A binder for this putative outer membrane protein from Enterobacteriaceae has to cover a chemically mixed surface. Aromatic and aliphatic side chains, spread over helices and loops, lie beside charged and polar groups that give up water when buried and need partners in return.

Target sequence: MYMHVDINGAYAAFECAMDPKLAKSPLIIASNNDATIIAMNRLAKNTGLKRGVPIFKCRDLIEKHHIAVRSSNFTLYEDYSNRFHETLEGFAEDTDRYSVDESFMLLKNMDKIVDFEEYGCLIRRTLLHNLSLTCGIGVSTTKTLALYSDQVFCDFF

Starting design, an 88-residue minibinder: GEEKLEKLREMFKAMIKIFLGFLDDPDNDADELERKVKEAFKRFNFDSDEFIRDFRRPIRNPRSPYLVPLLVRVFFRIVIREYRRKLQ

Folding the sequences together gives this model.
């Protein structure tokens, strides 16, 4: 049994975890190299901004909606990504650090003992409590299906 | 056989609830966490000595972001060992 865990809006989430005041505002992350939008939170997405667009083309929307702009800080993102993966490594014997914001977990010998919805809830609550990260979780017998699965939702708490 | 498997399922469910309660506790009370874990092991007639021994070192820092993941890993190791032993 595999779980796939992914961080919702990773780079923007990392910035908001480090500086909680940002979570209340539309936020975009710009590339240090060419000042293009590489990430945004949901509030910024709702203004119509798109990834890959240069900031200088978006000045009117940024000013109108008071959008916070941050230059990318990959040292911060690597630190939070490492904490994310290290947390998940406590929940499974075998993990695959698939990307900065995604992990696969192999849950050997747990299918007969564990309710994966409840276990997923514990994992999601741990990530939220400890790292301020909202994550999606998919569960399946294969990595491919776990990637496509709906988020495991815990109704018991 | 199946009776023991159902007992393991119930114990794991109880432990998840205990860990969720600890996460929701603004004080992260380590003594209360230890007490609830001991009560769960007693309720399900499981030997807690190994778990509590491994529990005592991590609980020195109850605010560690790795405390719950570490305790889950220790609990999972014990449960899988008991499952393999009692079903072979």
């Amino acid at each position: 049994m595999y779980m796939h865990v992914d961080i919702n809006g990773a780079y923007a989430a990392f910035e908001c975890a480090m500086d909680p005041k940002l979570a209340k505002s539309p936020l975009i992350i710009a590339s240090n190299n060419d000042a293009t939008i590489i990430a945004m939170n949901r509030l910024a997405k709702n203004t119509g901004l798109k990834r890959g667009v240069p900031i200088f083309k978006c000045r009117d929307l940024i000013e109108k909606h008071h959008i916070a702009v941050r230059s990318s800080n990959f040292t911060l993102y690597e630190d939070y990504s490492n904490r994310f993966h290290e947390t998940l490594e406590g929940f499974a014997e075998d993990t695959d650090r698939y990307s900065v914001d995604e992990s696969f977990m192999l849950l050997k010998n747990m299918d007969k003992i564990v309710d994966f919805e409840e276990y997923g809830c514990l994992i999601r609550r741990t990530l939220l409590h400890n790292l301020s990260l909202t994550c999606g979780i998919g569960v399946s017998t294969t990595k491919t299906l776990a990637l496509y699965s709906d988020q495991v939702f815990c109704d018991f708490f | 056989g199946e009776e023991k498997l159902e007992k393991l399922r119930e114990m794991f469910k109880a432990m998840i609830k205990i860990f969720l309660g600890f996460l929701d506790d603004p004080d992260n009370d380590a003594d209360e966490l230890e007490r609830k874990v001991k009560e769960a092991f007693k309720r399900f007639n499981f030997d807690s000595d190994e778990f509590i021994r491994d529990f005592r070192r991590p609980i020195r820092n109850p605010r560690s972001p790795y405390l719950v993941p570490l305790l889950v890993r220790v609990f999972f190791r014990i449960v899988i060992r008991e499952y393999r032993r009692k079903l072979q």

The binder meets the site mainly through helices 1 and 4. All structures and binding outcomes described here are computed rather than measured. Each mutant carries one swap in the binder and is compared with the parent sequence, the best design up to that point.

The R84K mutant's predicted affinity stays about level with the parent's. Arginine and lysine alike only graze target N109 from helix 4, and the positive charge is preserved. The parent sequence is retained.

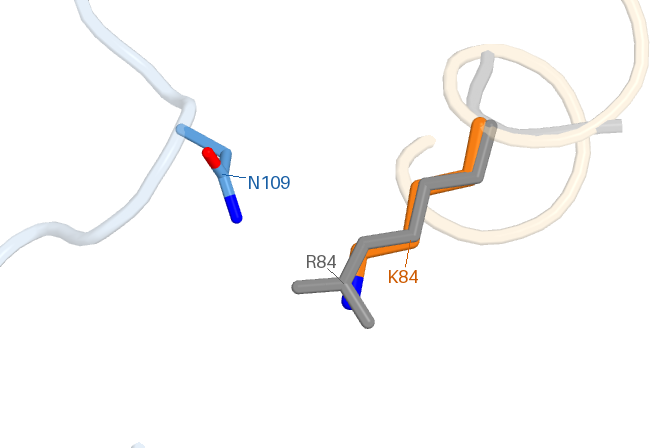
R84K beside target N109, with the old side chain in gray, the new one in orange and the target in blue. Throughout, dashed lines are the polar contacts of just the one model drawn; the text goes by what most predictions agree on, which may be fewer bonds.

With F76L, the modelled binder appears to hold the target more tightly. The helix 4 phenylalanine rests on target M110, whereas leucine reaches both M110 and F91, although binder Y66 and P69 lose some packing. A branched aliphatic group may fit this nonpolar patch better than a rigid ring. F76L enters the parent sequence.

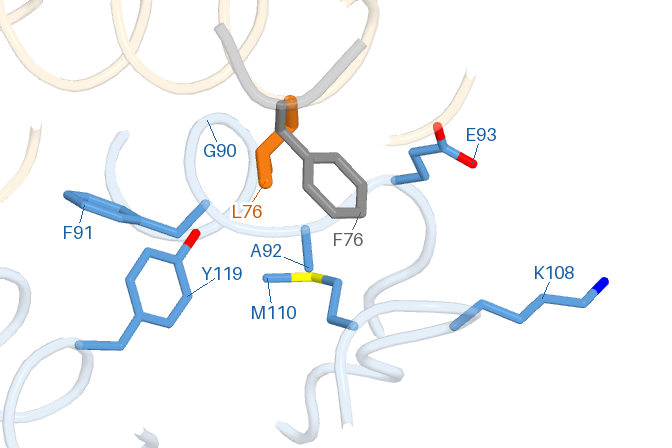
F76L among target F91, M110 and Y119.

Y66F is, by prediction, neutral for binding. Removing the hydroxyl from this helix 4 residue eliminates a hydrogen bond to target E86 and leaves only a glancing contact. The bond seems to add little, perhaps because water serves the glutamate equally well. Tyrosine stays.

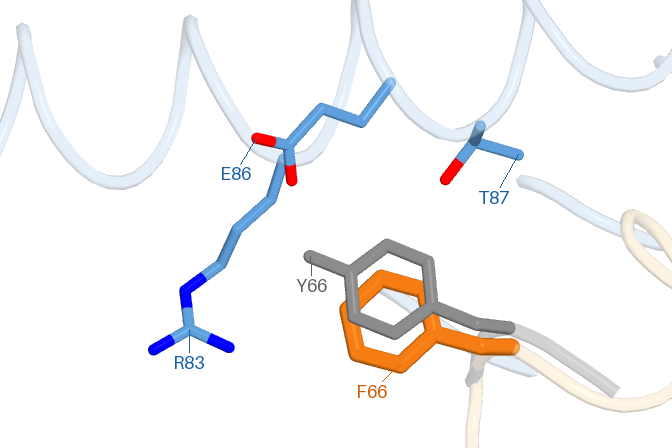
Y66F near target R83, E86 and T87.

The computed affinity of L23S sinks far below the parent's. Leucine on helix 1 lies against target R125, T126 and H129, while serine offers just a backbone hydrogen bond to H129. The likely cost is the lost nonpolar cover, since even these polar residues present carbon surfaces for packing. The swap is discarded.

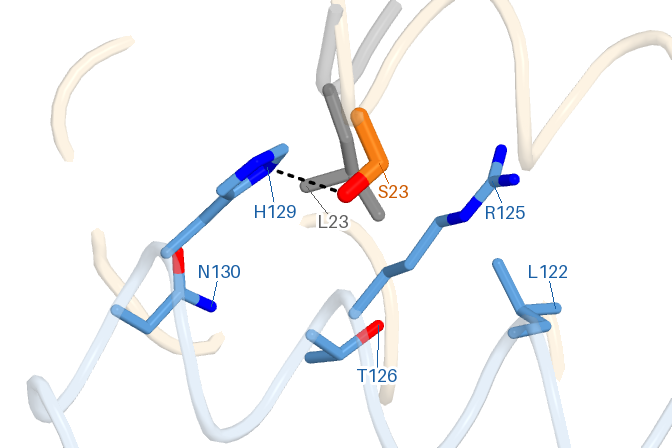
L23S facing target R125, T126 and H129.

With V72M, the binder is predicted to bind more tightly. Both residues contact target F91 and Y119 from helix 4, and binder R73 loses a hydrogen bond to the target E89 backbone, so the contacts alone do not explain the gain. Flexible, sulfur-bearing methionine may fill the space by the rings more completely. The parent sequence becomes F76L+V72M.

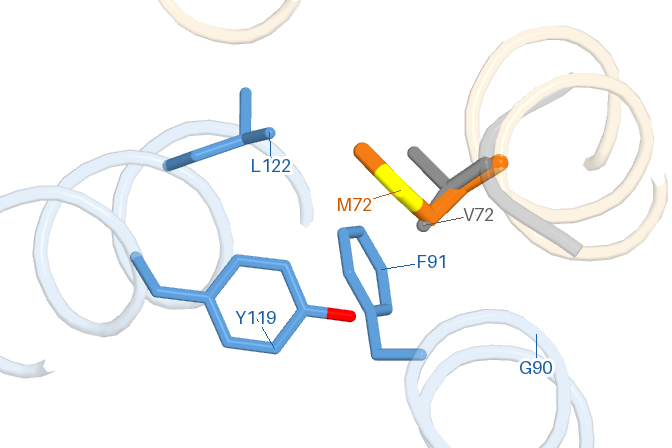
V72M beside target F91, Y119 and L122.

I80T is expected to make little difference to binding. In the current parent, this helix 4 isoleucine leans on target E93. The smaller threonine has no lasting contact, and binder L76 parts from target M110, suggesting some slack at this edge of the site. Isoleucine is kept.

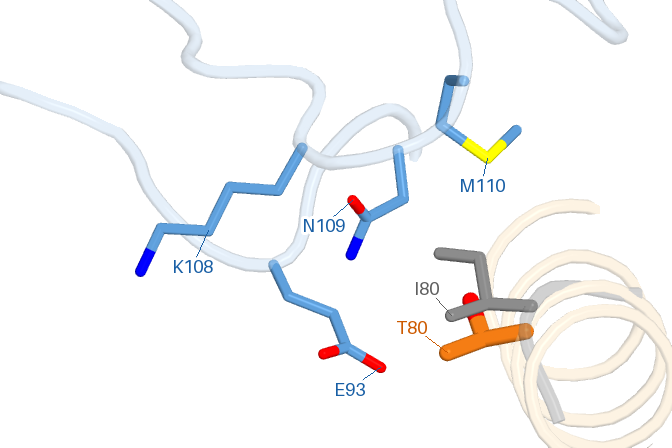
I80T near target E93, N109 and M110.

The K13R mutant's affinity is predicted to match the parent's closely. Either basic residue lies along target E118 from helix 1 and forms a salt bridge with it, so the two appear interchangeable. Lysine remains.

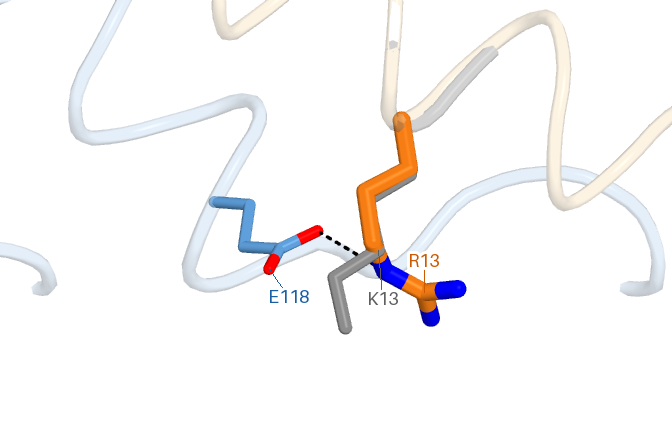
K13R opposite target E118.

With F19W, the modelled binder appears to bind less tightly. Tryptophan preserves the helix 1 contact with target L122 but finds no new partner, and the salt bridge from binder K13 to target E118 disappears. The larger ring may disturb the seating of the helix. The mutant is set aside.

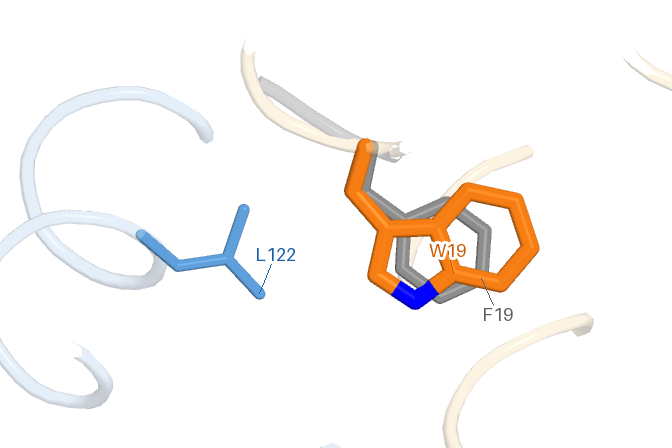
F19W against target L122.

I16R is a large predicted loss for binding. Isoleucine on helix 1 nestles among target E118, Y119 and L122. Arginine gains a hydrogen bond to the E118 backbone but leaves Y119, and binder K13 again loses its salt bridge. Forcing a long, charged group into a largely nonpolar space probably costs more than the new bond repays. The parent sequence stands.

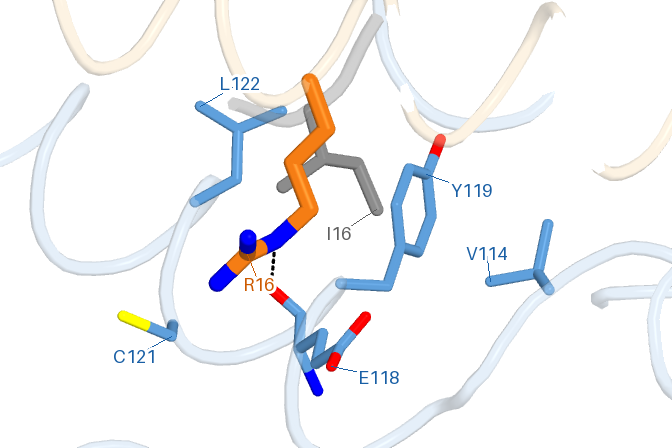
I16R among target E118, Y119 and L122.

The computed affinity of L20I is essentially that of the parent. Leucine on helix 1 touches target L122 and R125, and its isomer touches only L122. Nonpolar contact with L122 appears sufficient here, and the swap is not adopted.

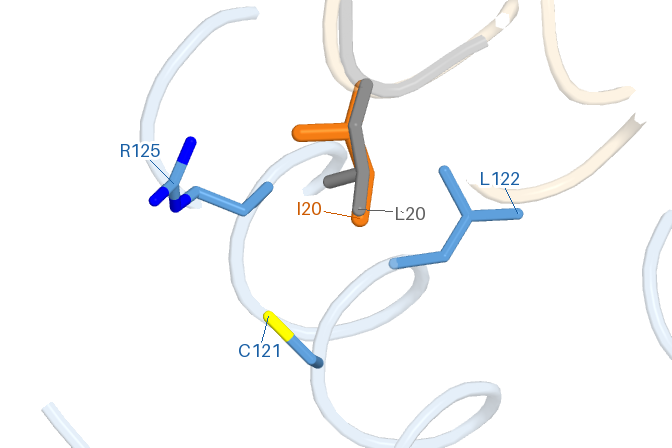
L20I beside target L122 and R125.

With I16T, the binder is predicted to bind about as tightly as before. Threonine stays against target E118 and L122, while binder L5 and L8 pick up target I113 and binder F12 and L76 release M110. Like arginine, it loses both the Y119 contact and binder K13's salt bridge, which points to bulk or charge as the cause of the I16R penalty. Isoleucine is retained.

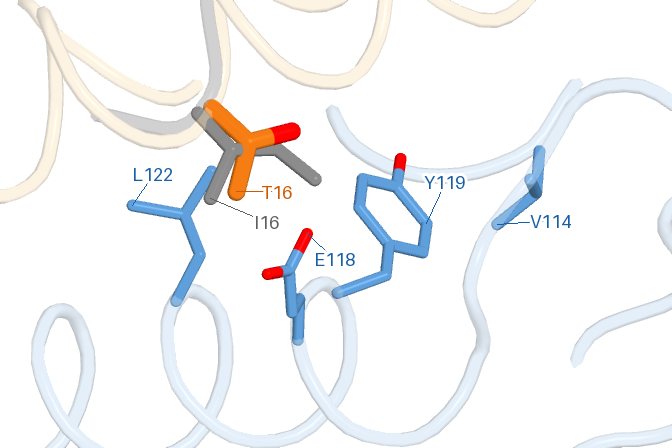
I16T facing target E118, Y119 and L122.

I80F leaves modelled binding much as it is. The ring keeps the contact with target E93 and extends to N109 and M110, but binder L76 loses M110, so one contact may simply replace another. Neither shrinking nor enlarging this residue registers, and the parent sequence is unchanged.

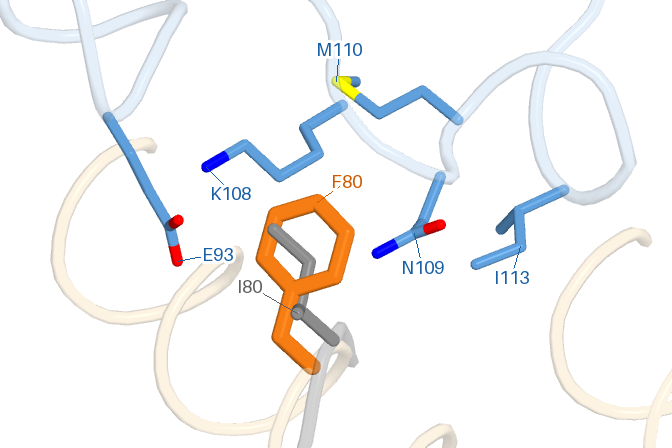
I80F near target E93, N109 and M110.

The R9Y mutant's expected affinity stays near the parent's. Arginine on helix 1 hydrogen-bonds to the target K112 backbone and lies over I113. Tyrosine gives up that bond and spreads across I113, V114 and D115, while binder R73 regains its bond to the target E89 backbone. These changes plausibly balance, and arginine stays.

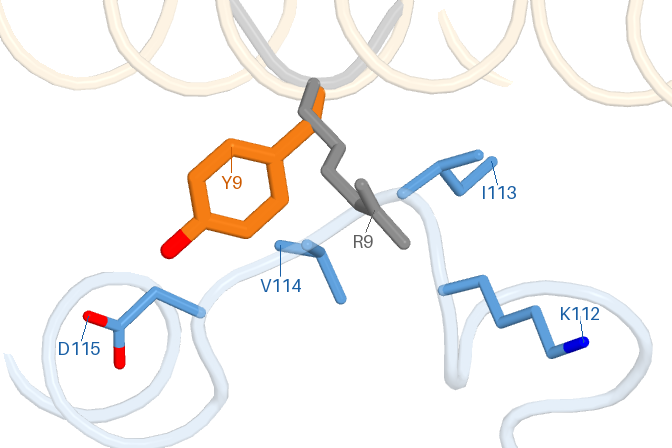
R9Y along target K112, I113, V114 and D115.

With L20M, the modelled binder appears to hold on just as well. Methionine reproduces leucine's contacts with target L122 and R125, consistent with a position that accepts aliphatic chains of varied shape. It is not carried forward.

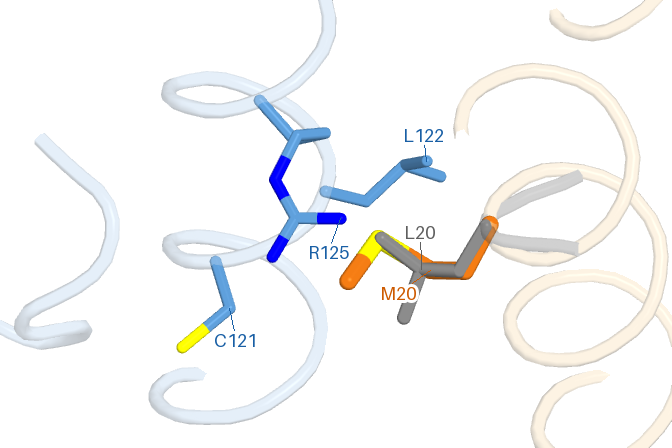
L20M next to target L122 and R125.

R84T has no appreciable predicted effect on binding. Threonine drops both the charge and arginine's faint contact with target N109, supporting the view that this position is peripheral. The parent keeps arginine.

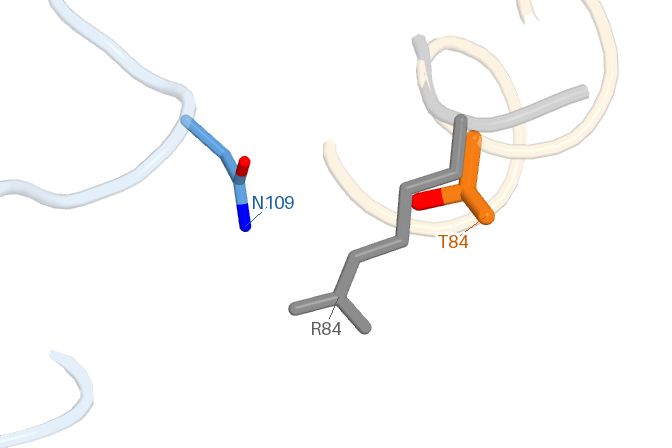
R84T near target N109.

The predicted affinity of D24G remains about level with the parent's. Glycine removes the salt bridge from helix 1 to target R125, while binder R73 gains contact with target E93 and a hydrogen bond to the A92 backbone. Either the bridge is worth little or these contacts compensate. Aspartate is kept.

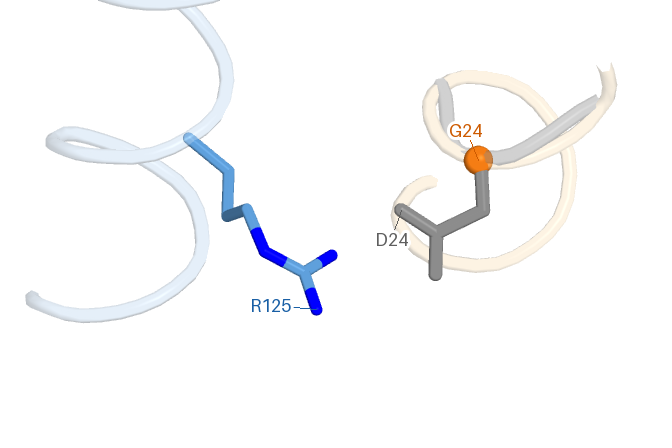
D24G opposite target R125.

With V79Y, the binder is expected to bind less tightly. Tyrosine, like valine, meets target I113 from helix 4, but binder F12 loses its own contact with I113 and binder K13 its salt bridge. The bulky ring may crowd F12 away from the loop. The swap is rejected.

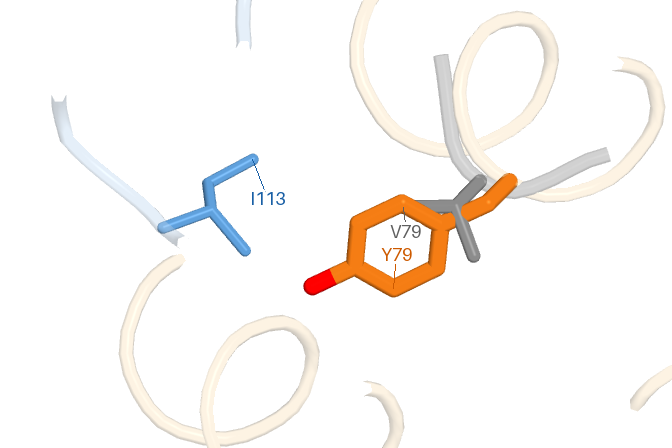
V79Y against target I113.

Y83T is close to neutral in computed binding. The helix 4 tyrosine covers target N109 and I113, which threonine only brushes. Binder L5 and L8 now reach I113, perhaps making up the difference, and binder L76 exchanges target M110 for A92. The parent sequence is retained.

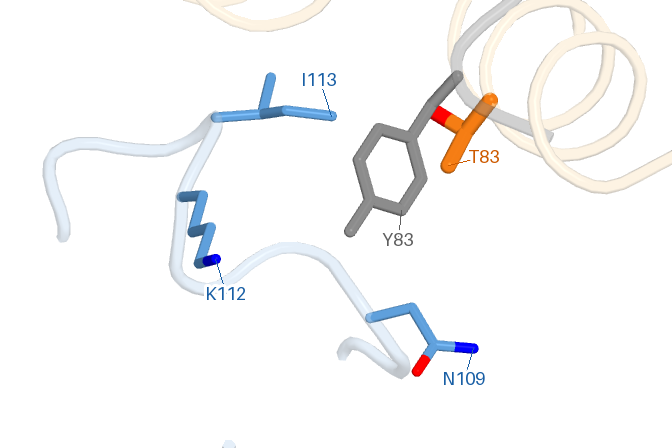
Y83T beside target N109, K112 and I113.

The best design overall is F76L+V72M, which is predicted to bind far better than the starting design and has a confidently modelled interface.

Final sequence: GEEKLEKLREMFKAMIKIFLGFLDDPDNDADELERKVKEAFKRFNFDSDEFIRDFRRPIRNPRSPYLVPLLMRVFLRIVIREYRRKLQ

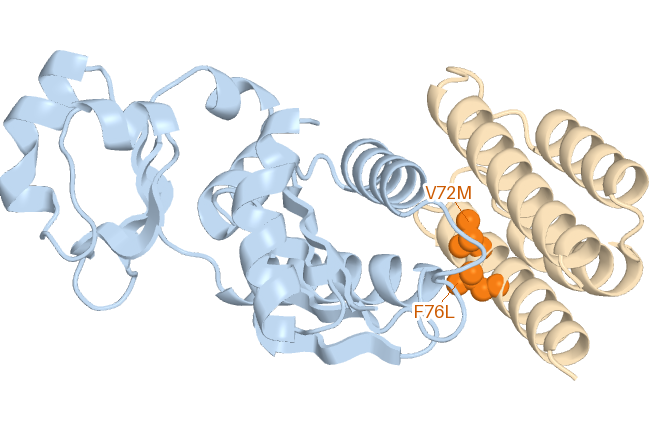
The whole final complex, with the target in pale blue, the binder in pale orange and the side chains that differ from the start as orange spheres.

The predictions favor a binder that fits the target's nonpolar surfaces closely. On helix 4, they prefer methionine at position 72, against target F91 and Y119, and leucine at 76, against target F91 and M110. On helix 1, they favor leucine at 23 to cover target R125, T126 and H129. Position 16 suits a compact, uncharged residue, and position 20 accepts leucine, isoleucine or methionine, both facing target L122. Binder F12 and P69 also contact the nonpolar patch, although neither is varied here.

The side-chain hydrogen bonds and salt bridges of binder R9, K13, D24 and Y66 can each be lost in some mutant without a clear predicted penalty, and positions 80, 83 and 84 tolerate the swaps tried. The changes to avoid, by these predictions, are above all a small polar residue at 23 or a long, charged one at 16, followed by larger rings in place of phenylalanine at 19 and valine at 79.